# Editing a minibinder against a DUF1330 protein

The target is a DUF1330 domain-containing protein from Haliea sp. SAOS-164: MRWPPGRDWWFNNMREKCQFLTAVQSNVPYVTERYPEARMTAYVIVDNDVIDPEPYREYLRLITPTVERYGGRYLVRAGRIHLHDTDWAPGRMVVIAFDDAAAARRWVEAEDVAPIHAMRRRHAHSRLVVIEGVDVAGDEPGVEGAA

The starting binder has 67 residues: PPPTIEQLEAALEEFDAANEFVFAILLAAAANPGSITPGEREDLYRYYRYVRRMRRELYRMLAAARQ

The two are predicted to dock like this:
């Protein structure tokens, strides 16, 4: 079976047609954010199948500083997929760690962030959950959430 | 003959890379208005839609092959 062309074909055949490509090739920023010890209690997990990359860029510019402002840390941001064992096509996967579910919800539900979340939903088929991690509450006595 | 799981995984890795590449170009174009012509933009979006379609198709084929 002959497969349709992939990235290498496009890169080798289209590069000469777009003057802009030579400026882009090595301009992808990388973010190294080590996963903290398993003390993070809640995660925002987002699957973004981006429809319109151009206006989606503005969403990325606006949303990025809000994450740190609300105490979040990116653990995954459109990372490369190493195993494709699923019956859906994951888009750009995002994982953001927060100290607890309340902090994550404050970010998701913040009035000043709401218009930015709306931009995400407009330009991507987006699925978002807030989910609790395995290390809930600190190790210190008396800090368990059951109190 | 039908493609193997290994061939489908390899194809998905290729289309994942293509998706990232076109996405990055379009983001760079958004950051630099007028950097690409309307024709170039049309070609990039046509290819981007094709890559997204192929990724969905390959995921379906892979899921079927693993049953």
């Amino acid at each position: 079976m002959r497969w349709p062309p992939g990235r290498d074909w496009w890169f080798n055949n289209m590069r000469e047609k777009c003057q802009f490509l030579t400026a882009v090739q090595s301009n992808v920023p990388y973010v190294t954010e080590r996963y903290p010890e398993a003390r993070m209690t809640a995660y925002v997990i987002v699957d973004n199948d981006v429809i319109d990359p151009e206006p989606y860029r503005e969403y990325l510019r606006l949303i990025t500083p809000t994450v740190e402002r609300y105490g979040g840390r990116y653990l995954v941001r459109a990372g490369r997929i190493h195993l494709h064992d699923t019956d859906w096509a994951p888009g750009r996967m995002v994982v953001i760690a927060f100290d607890d579910a309340a902090a994550a919800r404050r970010w998701v539900e913040a009035e000043d962030v709401a218009p930015i979340h709306a931009m995400r939903r407009r330009h991507a088929h987006s699925r978002l959950v807030v989910i609790e991690g395995v290390d809930v509450a600190g190790d210190e006595p008396g800090v368990e959430g059951a109190a | 003959p039908p493609p193997t799981i290994e061939q489908l995984e390899a194809a998905l890795e290729e289309f994942d890379a293509a998706n990232e590449f076109v996405f990055a170009i379009l983001l760079a174009a958004a950051a630099n208005p007028g950097s690409i012509t309307p024709g170039e933009r049309e070609d990039l979006y046509r290819y981007y839609r094709y890559v997204r379609r192929m990724r969905r198709e390959l995921y379906r084929m892979l899921a079927a092959a693993r049953q």

The target's site includes strand residues D49, V50 and R92, a helical stretch from P53 to L60, and a loop spanning I81 to G91. Every structure and binding outcome here is a computer prediction, not a measurement. Each step modifies the best design so far, called the reference.

## Step 1: A30G

A30G, in the binder's first helix, is predicted to be very helpful and becomes the reference. The starting design has no reliable pose, but this one docks with G30 grazing the target's E54 and R57. Removing the methyl group may let the helices approach more closely.

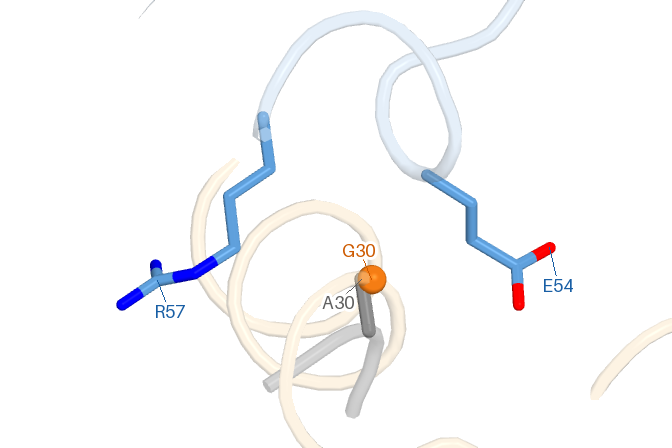
A30G near target E54 and R57, with the old side chain gray, the new one orange and target residues blue. The close-ups each come from a single predicted structure, whose polar contacts are dashed; a bond that most other predictions lack is treated as absent in the text.

## Step 2: D16S and G30A

Pairing D16S with G30A is predicted to be very harmful. S16 loses aspartate's hydrogen bond to target H84, while A30 presses against target E54 and R57 in a shifted pose. Crowding at position 30 would fit step 1, though either replacement could contribute.

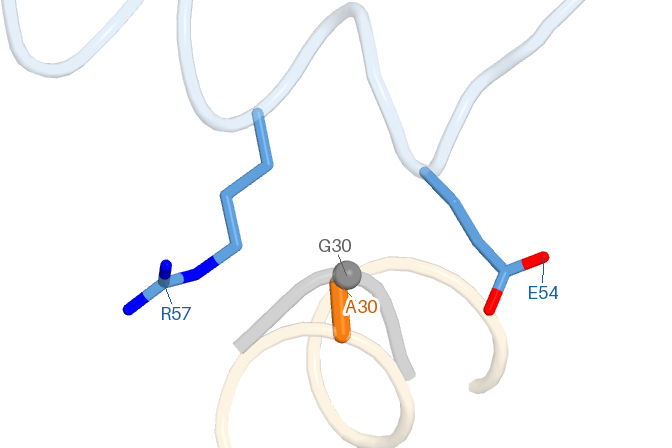
G30A beside target E54 and R57.

## Step 3: R41Y, R52K and R56H

These second-helix replacements are predicted to do great harm, leaving no dependable pose. In the reference, R41 and R52 form salt bridges with target E54 and D49, and R56 rests on target A89. Losing positive charge beside an acidic surface is a plausible cause.

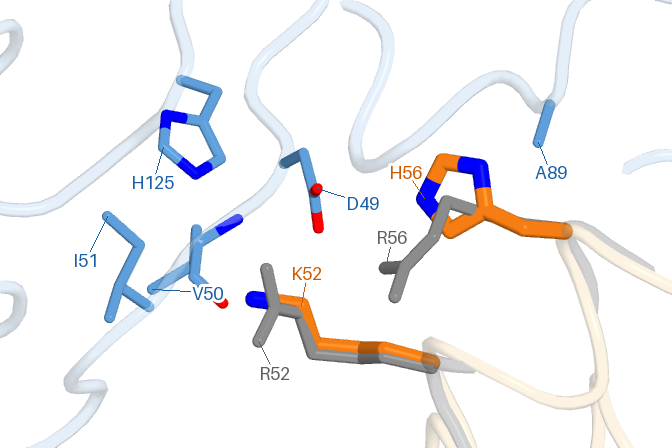
R52K and R56H overlaid on the earlier pose, near target D49, V50, I51, A89 and H125.

## Step 4: R52K, R56K and Y59I

This combination is predicted to be helpful, and all three carry forward. K52 keeps the salt bridge to target D49 and adds a hydrogen bond to the target's V50 backbone. K56 leaves target A89 to pair with D49 too. Where Y59 lay across the target's H84, T86, W88, A89 and P90, the smaller I59 touches H84, D87 and A89. Binder D16 loses its bond to H84. The added charge pairing may matter, but no replacement is isolated.

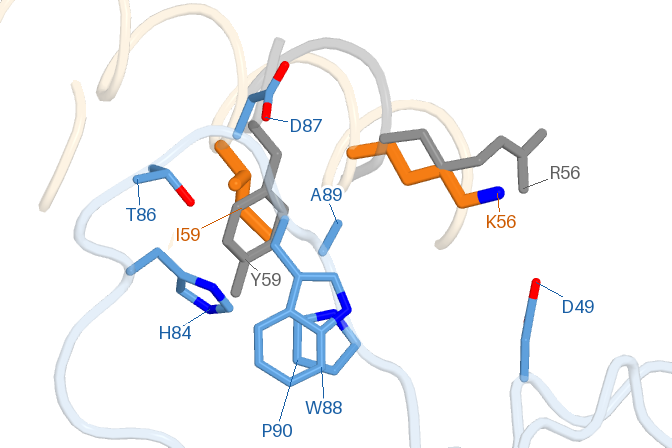
Y59I and R56K with target D49, H84 and T86 through P90.

## Step 5: Y45F, Y48F and A63T

The prediction for this trio is severe harm, with no credible pose. Phenylalanine lacks the hydroxyl that tyrosine can use for hydrogen bonding, and in the reference Y45 bonds to target E54 and Y48 to the target's V50 backbone. Threonine also adds bulk where A63 meets target T86 and D87. Any of these could be responsible.

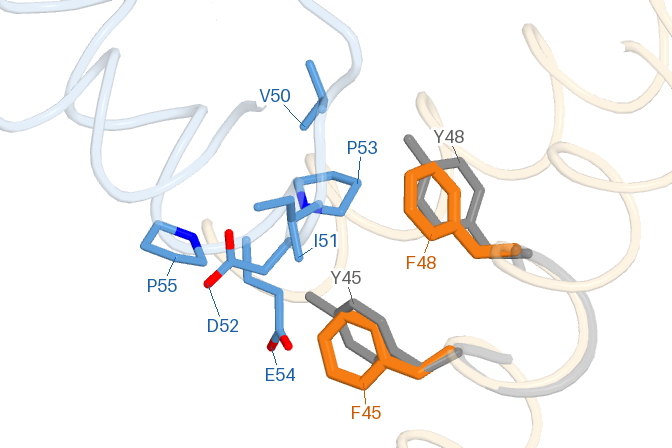
Y45F and Y48F overlaid on the earlier pose, along target V50 through P55.

## Step 6: L26F

L26F alone is predicted to be very harmful. The leucine sits against target P53. The phenylalanine also reaches target E54, but the pose shifts and binder L27 loses target L60. The ring seems too bulky for this spot.

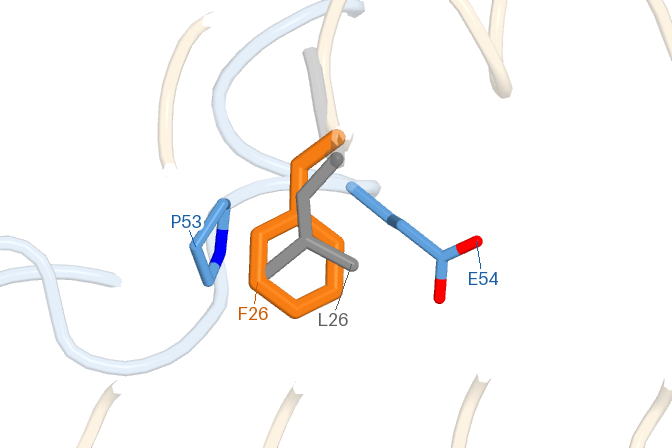
L26F near target P53 and E54, with the old binder overlaid on the new pose.

## Step 7: F23L

Shrinking F23 to leucine is also predicted to be strongly harmful. The first-helix ring lies against target V50, P53, Y56 and R92, and leucine misses Y56. The binder moves, breaking its salt bridges from E20 to R92 and from K56 to D49. A broad, flat side chain probably fills this space better.

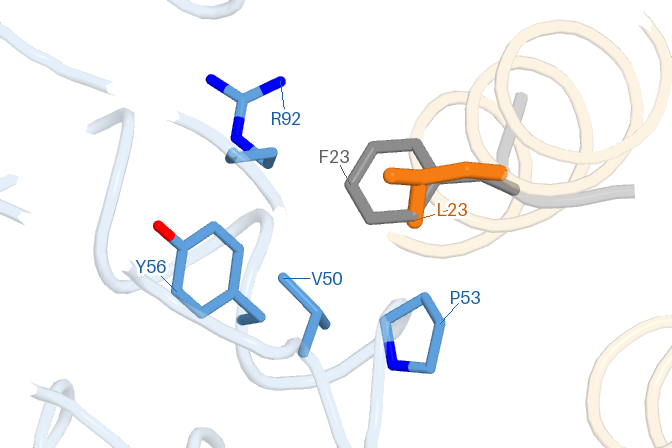
F23L among target V50, P53, Y56 and R92.

## Step 8: E14R, K52R and I59Y

Together, these are predicted to be harmful. Binder position 14 has no lasting contact either way, and R52 makes the same bonds as lysine. Y59 trades target D87 for P90, and binder A63 leaves target T86 as the pose shifts. That tentatively points to tyrosine's bulk against the loop.

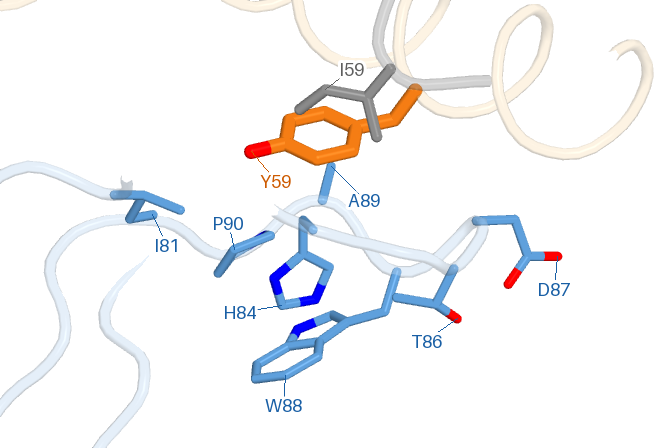
I59Y against target I81, H84 and T86 through P90.

## Step 9: L27F, Y45F and K52S

Substantial harm is predicted here. F27 keeps leucine's contacts with target Y56, R57 and L60, but in the altered pose F45 retains only target D52, losing the hydrogen bonds to E54. S52, short and uncharged, loses target D49 and V50. The missing polar contacts are likely suspects.

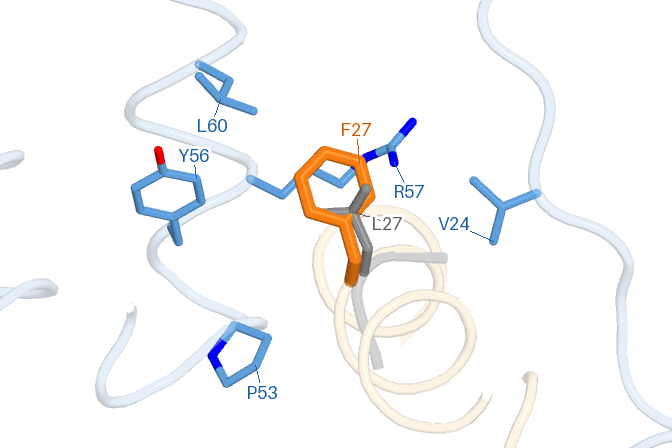
L27F near target V24, P53, Y56, R57 and L60, with the old binder overlaid on the new pose.

## Step 10: L26A, Y45M and Q67N

This set is predicted to be very harmful, and no convincing pose remains. Alanine offers less surface where L26 covered target P53, and methionine lacks Y45's ring and hydroxyl. The binder's terminal Q67 had no steady contact, so the other two seem likelier causes.

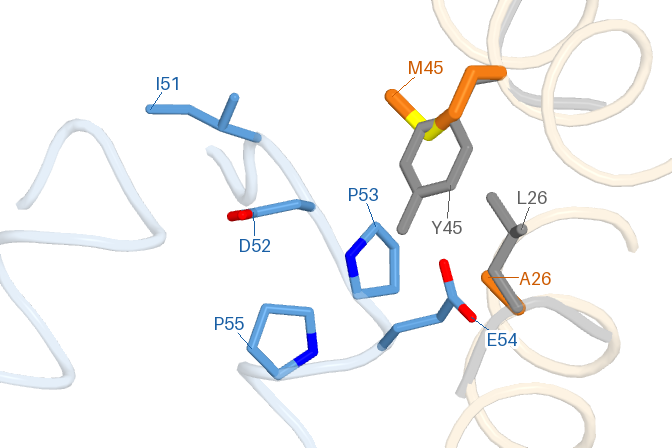
Y45M and L26A overlaid on the earlier pose, beside target I51 through P55.

## Step 11: A31G and Y47R

A31G with Y47R is predicted to help, giving a new reference. A31 leaned on target R57, which G31 only brushes. On the second helix, Y47 had no stable partner, whereas R47 lies against target W10, and the pose shifts. Either extra room or arginine's affinity for aromatic rings could explain the predicted gain.

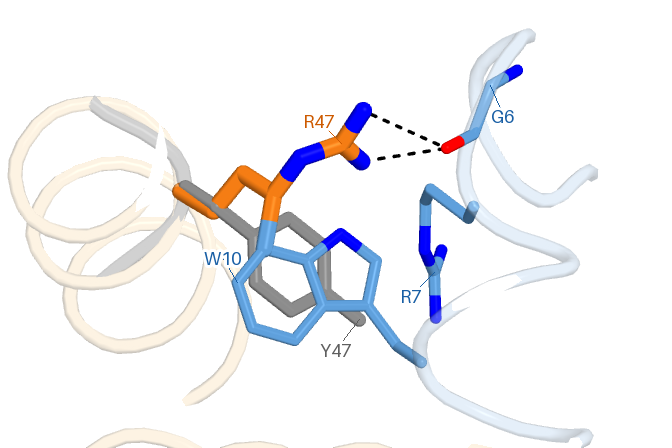
Y47R near target G6, R7 and W10, with the old binder overlaid on the new pose.

## Step 12: L8G and A28V

These first-helix replacements are predicted to be harmful. L8 had no steady contact and G8 only skims target W3, while position 28 grazes target R57 before and after. Binder A29 loses target E54, but the contacts explain little. Both new residues are poorer helix formers, which may matter.

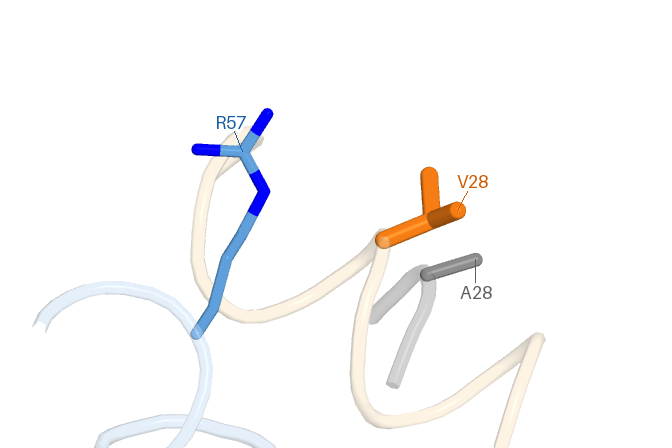
A28V beside target R57.

## Step 13: F21M and F23Y

This pair is predicted to be harmless, with no clear gain, so the reference stays. M21 gives up phenylalanine's contact with target M14. In a shifted pose, Y23 keeps target V50, P53 and R92, loses Y56 and adds a hydrogen bond to R92. Retaining a ring may be why it fares better than leucine.

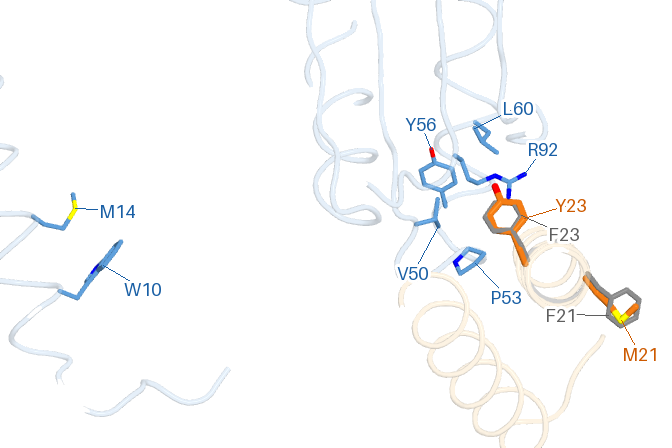
F23Y and F21M with target W10, M14, V50, P53, Y56, L60 and R92.

## Step 14: V51A, M54R and M61Q

These three are predicted to be helpful and enter the reference. None of the new second-helix residues holds a target contact. V51 had none either, while binder M54 grazed target M1 and M61 rested on it. The contacts do not explain the gain, although the helix becomes less hydrophobic.

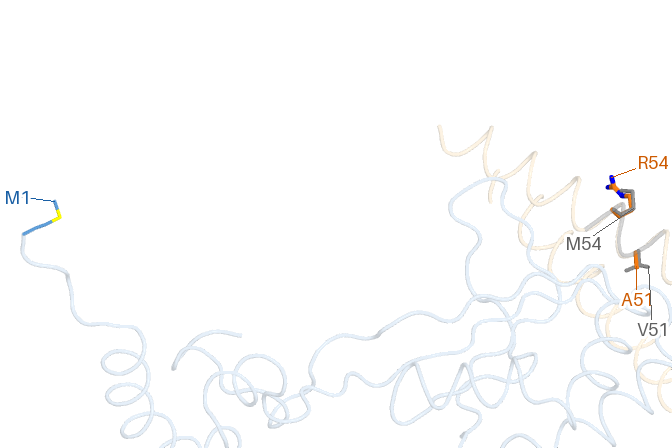
M54R and V51A near target M1.

## Step 15: Y45H

On its own, Y45H is predicted to be harmful. Histidine keeps a hydrogen bond to target E54, but loses the bond to its backbone and the packing along target D52, P53 and E54. Tyrosine apparently supplies both reach and surface.

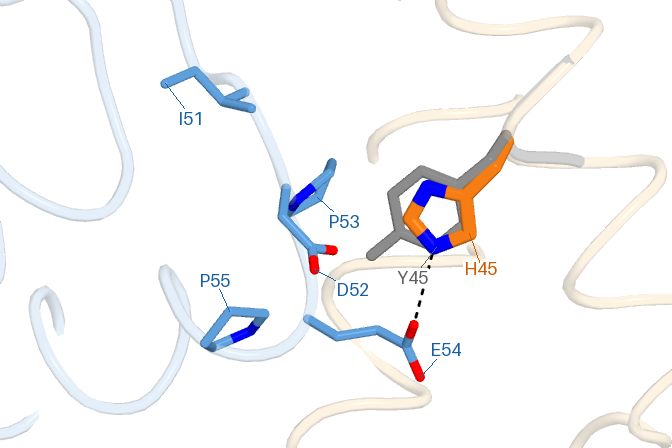
Y45H beside target I51 through P55.

## Step 16: F23M, I36L and Y45F

This combination is predicted to be highly harmful. M23 loses target Y56, and F45 merely skims target I51 and P53, without hydrogen bonds. In the binder's loop, position 36 swaps a faint touch on target E54 for one on K17. Earlier steps cast suspicion on positions 23 and 45.

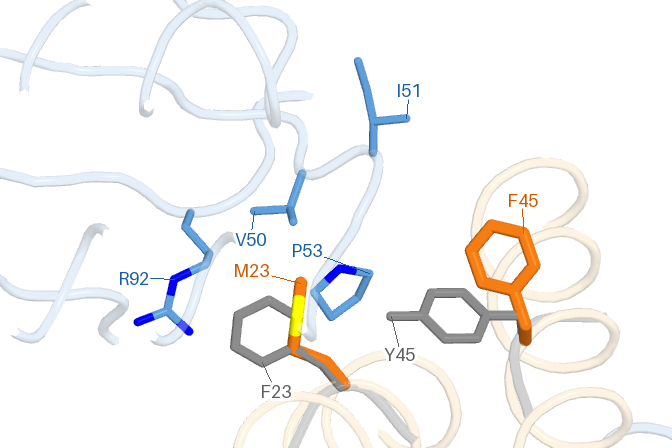
F23M and Y45F near target V50, I51, P53 and R92, with the old binder overlaid on the new pose.

## The resulting design

The best design comes from step 14: PPPTIEQLEAALEEFDAANEFVFAILLAAGGNPGSITPGEREDLYRRYRYAKRRRKELIRQLAAARQ

It carries A30G, A31G, Y47R, V51A, R52K, M54R, R56K, Y59I and M61Q. It has a confidently modelled interface and is predicted to bind far better than the start.

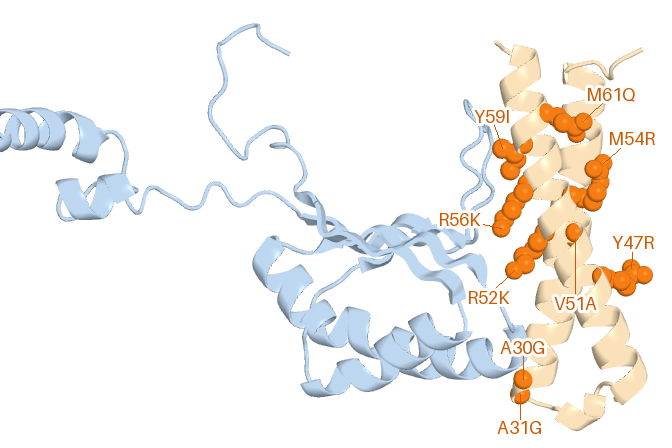
The final complex, with the target pale blue, the binder pale orange and changed side chains as orange spheres.

## What this target wants

On the binder's first helix, the predictions favor an aromatic ring at 23 against target V50, P53 and R92, with leucines at 26 and 27 covering the target helix. Glycine at 30, and perhaps 31, suits the close approach to target R57.

On the second helix, they favor tyrosine at 45 for packing and hydrogen bonding at target E54. The best design also uses Y48 to bind the target's V50 backbone, and compact I59 and A63 against the H84–A89 loop. Its charges complement the target's: R41 meets E54, K52 and K56 meet D49, and E20 meets R92.

The clearest things to avoid are alanine at 30, phenylalanine at 26, leucine at 23 and histidine at 45. Removing Y45's hydroxyl or the positive charges also looks unfavorable, although those changes only appear in combinations.